Client: My target is a PqqD family protein of the HPr-rel-A system from Neptunomonas qingdaonensis.

Target sequence: MCLINMVDDSSSVFYSSVINMSTALVSIFDDMAVVHEPECDKVRVLSKSVVTVLDYLNRGNKAEDQMLELIGKYCLSLSVHEKNQDESKAYLQHLIEQGIIKKLHDSL

Starting minibinder, 67 residues: PSEEEKLRKKFIKLAERIVDFLQEDLKKRGKRFSDEAKEEFIEELAEALEKGEEDLDKTFHLPVVDV

Predicted structure:
Amino acid sequence: MCLINMVDDSSSVFYSSVINMSTALVSIFDDMAVVHEPECDKVRVLSKSVVTVLDYLNRGNKAEDQMLELIGKYCLSLSVHEKNQDESKAYLQHLIEQGIIKKLHDSL
Amino acid sequence: PSEEEKLRKKFIKLAERIVDFLQEDLKKRGKRFSDEAKEEFIEELAEALEKGEEDLDKTFHLPVVDV
């Protein structure tokens, strides 16, 4: 069970992949990936790091702290000692704006 | 041939392979690449792959028509 039902939904912000990585067709080339969802007239060019994050999301939705940790680790190569979350938050917002990650709320 | 031309040819070949791969899915859906747009799409995709550092996280619409 990756998502918990909560009474106070204002404290429950989760993120999911817009791309269904279980069915997506992925071709990896060096540090890049081409990702295509069947039955869709789109293809995406993503970093290999973003694909890694999407694979984690395919296993279950992630809370904001988990998302920032994943982005910091895989997309920004931040060490445990580099705890500046501002860059990770900006990158997460970028992925949301590109329509790759979706922010989930209980009221939606 | 220049190093730039060798690199460009590499990414054009890569884009062609990707298009060939996508055609299998399109055939299942009764679709194909538009003849008029296919070469331009290959060039656009190849350019994005070559410039990856600057153009990552980009979505391309496939220029398809019904069969």
């Amino acid at each position: 069970m990756c998502l918990i039902n909560m009474v106070d939904d204002s404290s429950s912000v989760f993120y999911s992949s817009v791309i269904n990585m279980s069915t997506a067709l992925v071709s990896i080339f060096d540090d890049m990936a081409v990702v295509h969802e069947p039955e869709c007239d789109k293809v995406r060019v993503l970093s290999k790091s973003v694909v890694t994050v999407l694979d984690y999301l395919n296993r279950g939705n992630k809370a904001e702290d988990q998302m920032l940790e994943l982005i910091g680790k895989y997309c920004l190569s931040l060490s445990v000692h580099e705890k500046n979350q501002d860059e990770s938050k900006a990158y997460l917002q970028h992925l949301i704006e590109q329509g790759i990650i979706k922010k989930l709320h209980d009221s939606l | 041939p220049s190093e730039e031309e060798k690199l460009r040819k590499k990414f054009i070949k890569l884009a062609e392979r990707i298009v060939d791969f996508l055609q299998e899915d399109l055939k299942k859906r009764g679709k194909r690449f538009s003849d008029e747009a296919k070469e331009e799409f290959i060039e656009e995709l190849a350019e994005a792959l070559e410039k990856g550092e600057e153009d990552l996280d980009k979505t391309f619409h496939l220029p398809v028509v019904d069969v």

Where is the site?

Consultant: It centres on the target's strands. Binder residues 57 to 62 run alongside target D41 to L46, pairing backbone to backbone, while the binder's first helix covers target L25, F29, V34 and H36. All structures and binding outcomes here are computed, not measured. The starting design is our baseline, and edits carry forward only when a variant is predicted to beat the baseline.

Client: Helix residue K10 grazes target D30; strand residue T59 contacts target K42 and hydrogen-bonds to R44. Would K10E with T59V strengthen the grip?

Consultant: No, the predicted grip weakens. E10 has no lasting contact. V59 keeps the packing but lacks a hydroxyl to bond with R44, a possible cause.

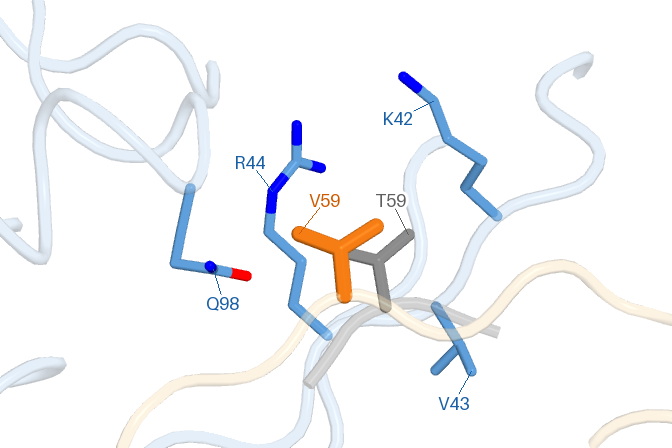
T59V beside target K42, R44 and Q98, with the old side chain gray, the new orange and target residues blue. Here and below, any dashes link polar atoms that lie close in one sampled model; the text counts only contacts that most of the models share.

Client: F41 brushes target V43, K58 pairs with target V45's backbone, and L62 lies along target D41 to V43. Can I order F41M, K58R and L62G without losing binding?

Consultant: No, predicted binding drops sharply, and no reliable pose emerges. Glycine may loosen the pairing segment, though the edits aren't separated.

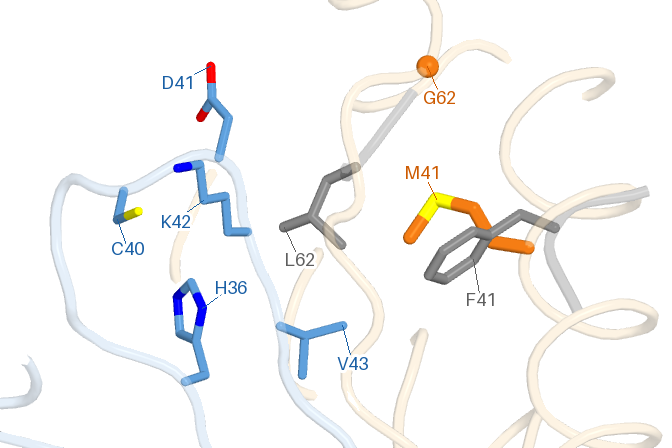
L62G and F41M, overlaid on the baseline pose near target H36 and C40 to V43.

Client: K31 forms a salt bridge with target D41; L49, in the second helix, skims target M32, V34 and V45. Does K31I with L49V favour or disfavour binding?

Consultant: It disfavours modelled binding. V49 rests on M32, but I31 disengages, and binder R29 also loses its bridge to D41. Lost charge pairing may be responsible.

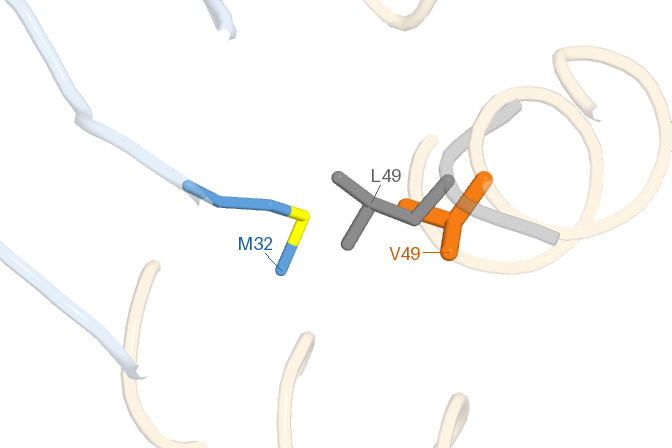
L49V beside target M32, with the old binder overlaid on the new pose.

Client: F21 touches target L25, L22 touches target H36, and K58 pairs through its backbone. Do F21A, L22Q and K58Q disrupt association?

Consultant: Yes, predicted association suffers. Q58 still pairs, Q22 shifts to target V43, and A21 loses contact. The helix probably misses its hydrophobic bulk.

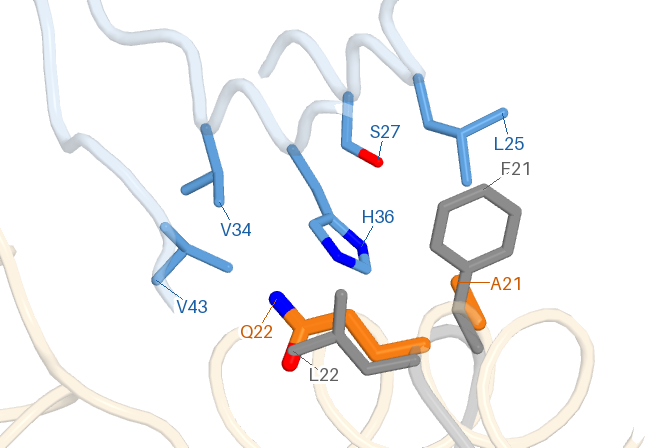
L22Q and F21A near target L25, H36 and V43.

Client: Loop residue L56 hardly reaches target V45, K58's backbone partner. Is binding preserved, improved or reduced after L56W and K58I?

Consultant: Reduced, in the prediction. I58 keeps the pairing, while W56 and binder L49 settle against target M32. These contacts don't explain the decline.

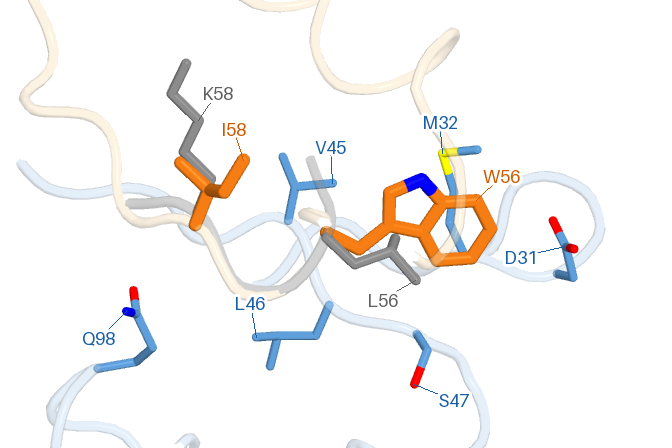
L56W and K58I near target M32, V45 and Q98.

Client: L22 meets target H36, and L62 lines target D41 to V43. Would L22F with L62F tighten the grip?

Consultant: No, it is expected to loosen. F22 adds target L25 and V34, but F62 retains only its backbone bond, and binder D25 loses its hydrogen bond to H36. The rings may be too bulky here.

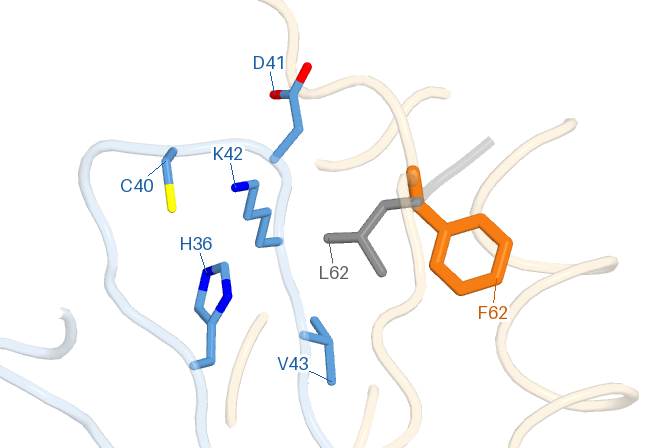
L62F beside target H36 and C40 to V43.

Client: F60 pairs with target V43 and covers V43 and V45, next to L62's site. Can I safely order F60N with L62F?

Consultant: No, computed binding falls steeply, leaving no dependable pose. Polar asparagine probably suits those valines poorly, although L62F may contribute.

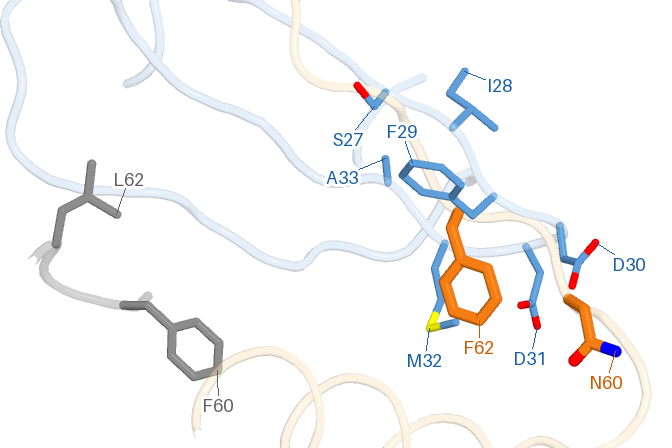
L62F and F60N overlaid on the baseline pose, with target S27 to A33 drawn.

Client: K31 bridges to target D41, L56 grazes target V45, and D57 contacts target L46 and I100 while hydrogen-bonding to H94. Do K31L, L56F and D57R favour binding?

Consultant: They strongly disfavour predicted binding, and the binder's placement becomes uncertain. Removing one interface charge and reversing another could explain it.

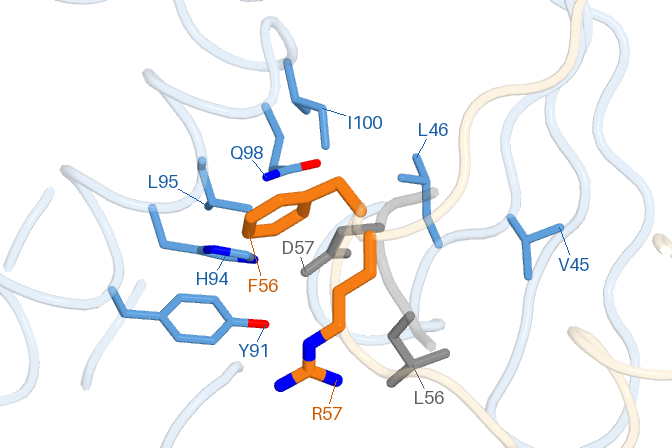
D57R and L56F overlaid on the baseline pose near target V45, L46, H94 and I100.

Client: L14 leans on target F29, and K31 pairs with target D41. Does L14I with K31D disrupt association?

Consultant: Yes, severely in the model, with no trustworthy contacts to read. Aspartate at 31 would face an acidic target loop, so repulsion is plausible.

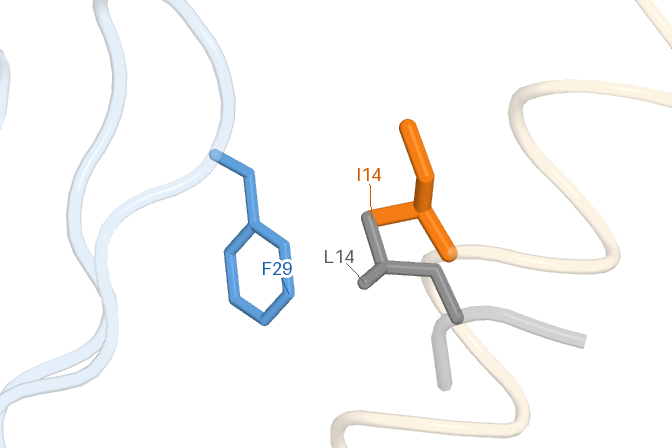
L14I beside target F29.

Client: F41 lightly touches target V43, and D57 bonds to target H94. Is binding preserved, improved or reduced after F41Y and D57N?

Consultant: Greatly reduced, by prediction, without a convincing pose. Either a hydroxyl at a possibly buried position or the lost negative charge could matter.

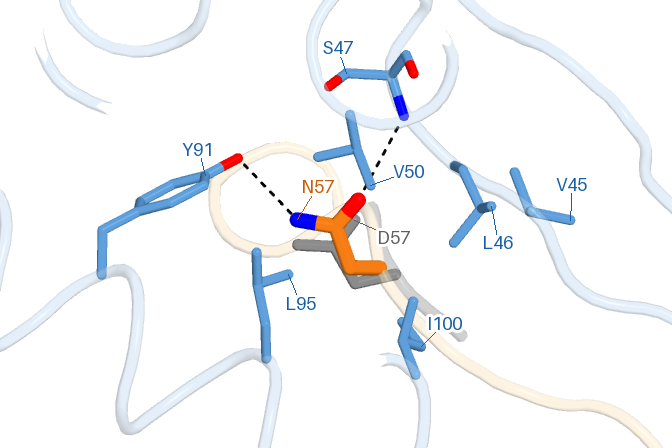
D57N near target L46, S47, Y91 and I100.

Client: Would K31E with D57A, replacing the partners of target D41 and H94, strengthen the grip?

Consultant: No, the modelled grip is far weaker and the pose unresolved. Glutamate may repel the acidic loop, and alanine cannot make aspartate's side-chain hydrogen bonds.

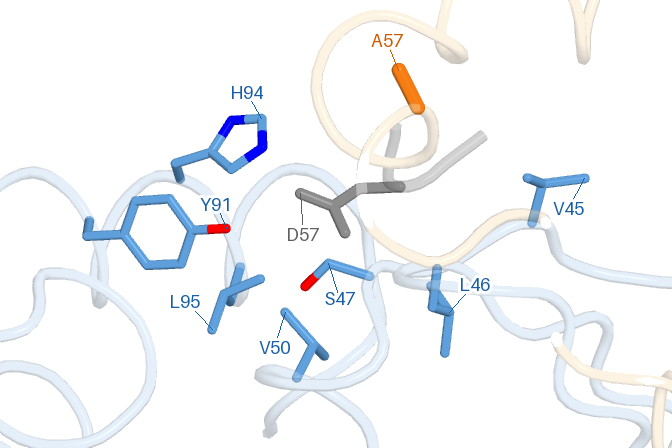
D57A overlaid on the baseline pose near target L46, Y91 and H94.

Client: F21 rests on target L25, while K51 has no stable target contact. Can I order F21W with K51A without losing binding?

Consultant: Yes, binding is predicted to improve, so both join the baseline. W21 spreads across target L25, V26, S27, V34 and H36, and binder D57 gains a hydrogen bond to target Y91. The broader ring plausibly fills this surface better, though its effect isn't separated from K51A's.

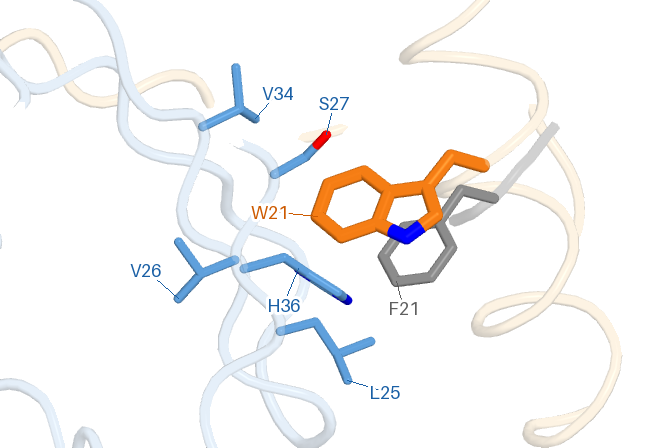
F21W against target L25, V26, S27, V34 and H36.

Client: W21 covers that patch, and T59 hydrogen-bonds to target R44. Does W21V with T59E favour or disfavour binding?

Consultant: It disfavours computed binding. E59 forms salt bridges with target K42 and R44, but V21 loses the patch. The new bridges apparently cannot compensate.

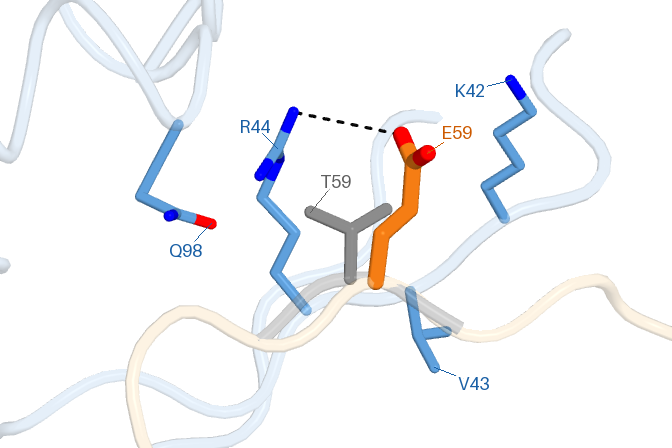
T59E beside target K42, R44 and Q98.

Client: Helix residue D20 and loop residues E36 and D55 make no consistent target contact. Do D20N, E36G and D55N disrupt association?

Consultant: No, predicted association improves, and all three enter the baseline. None gains a steady contact, but binder R17 and W21 now reach target F29, and binder R29 trades target C40 and D41 for H36. Reduced negative charge or altered loop shape might help; the contacts don't settle it.

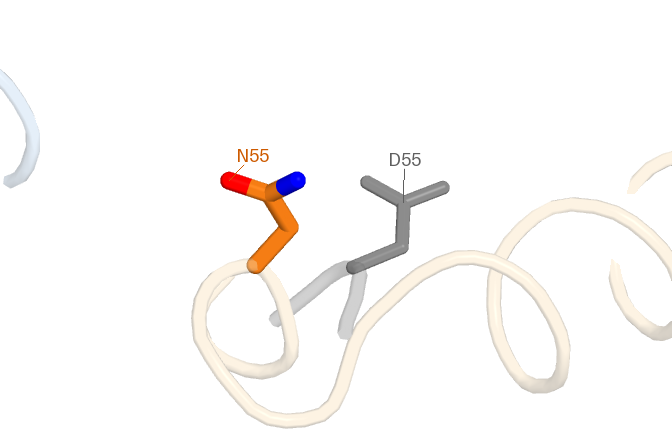
D55N, with no target residue near enough to draw.

Client: T59 now bonds to target R44 and Q98, L62 lines target D41 to V43, and V64 touches D41. How does binding fare after T59V, L62F and V64I?

Consultant: It is much reduced in the prediction. Packing persists at all three positions, but V59 loses the hydrogen bonds and binder K31 loses its salt bridge. Those polar contacts probably matter.

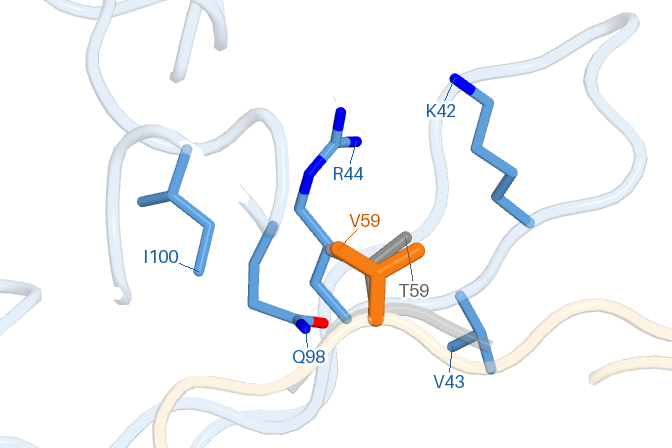
T59V near target K42, R44, Q98 and I100.

Client: F41 skims target V43, and L49 sits against target M32. Would F41L with L49H strengthen the grip?

Consultant: No, the predicted grip weakens. H49 still meets M32, but L41 loses touch and binder K31's bridge to target D41 goes. A smaller residue at 41 and a more polar one at 49 may unsettle the helix packing.

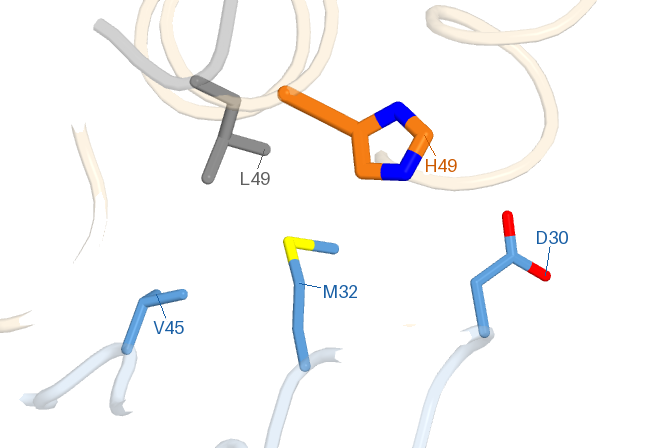
L49H near target D30, M32 and V45.

Client: R29 bonds to target H36 and touches P38; L62 lines target D41 to V43. Can I order R29E with L62M without losing binding?

Consultant: Yes, binding is expected to improve, and both are kept. E29 retains those partners and bonds to target E39's backbone, despite their like charges. Binder K31 switches its bridge to E39, and binder H61 bonds to D41. M62 keeps its backbone pairing and touches D41 and V43. Flexible methionine and the rearranged polar contacts may both help.

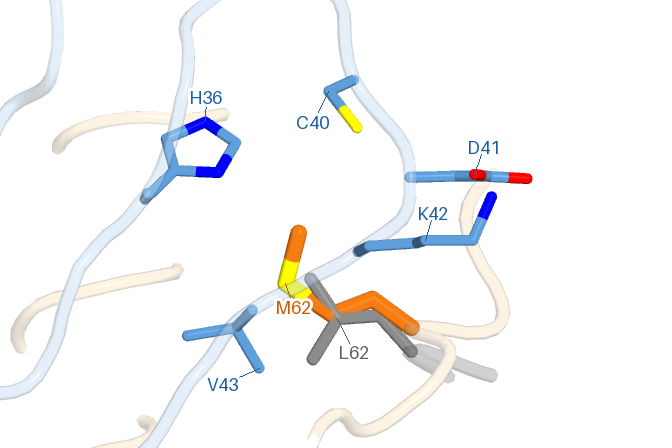
L62M beside target H36 and C40 to V43.

Client: Which design is best overall?

Consultant: That variant, carrying D20N, F21W, R29E, E36G, K51A, D55N and L62M. It is predicted to bind far better than the start, with a confidently modelled interface.

Final sequence: PSEEEKLRKKFIKLAERIVNWLQEDLKKEGKRFSDGAKEEFIEELAEALEAGEENLDKTFHMPVVDV

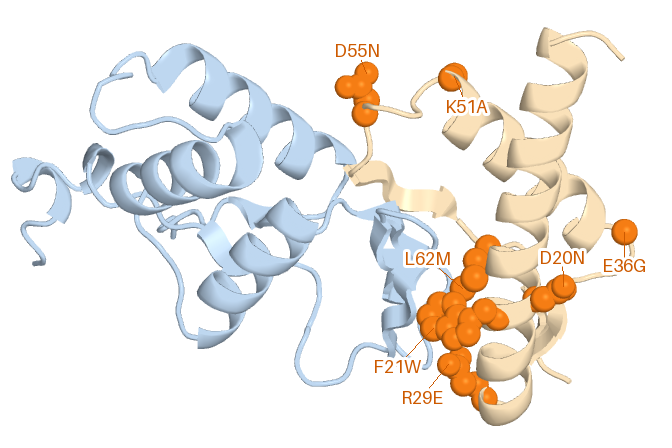
The final complex, with the target pale blue, the binder pale orange and side chains changed from the start as orange spheres.

Client: What does this target want from a binder?

Consultant: The predictions favour a strand paired along target D41 to V45. On it, they prefer aspartate at 57 bonding to target S47 and Y91, threonine at 59 bonding to target R44 and Q98, phenylalanine at 60 over target V45, and methionine or leucine at 62. Alongside, they favour a hydrophobic helix face of L14, I18, L22 and a broad aromatic such as W21, plus lysine at 31 facing the target's acidic loop.

They argue against small residues at 21, acidic or hydrophobic ones at 31, valine at 59, phenylalanine or glycine at 62, and replacing binder F41, D57 or F60. Every variant combines edits, so each preference is an inference, and extra contacts alone don't guarantee better predicted binding.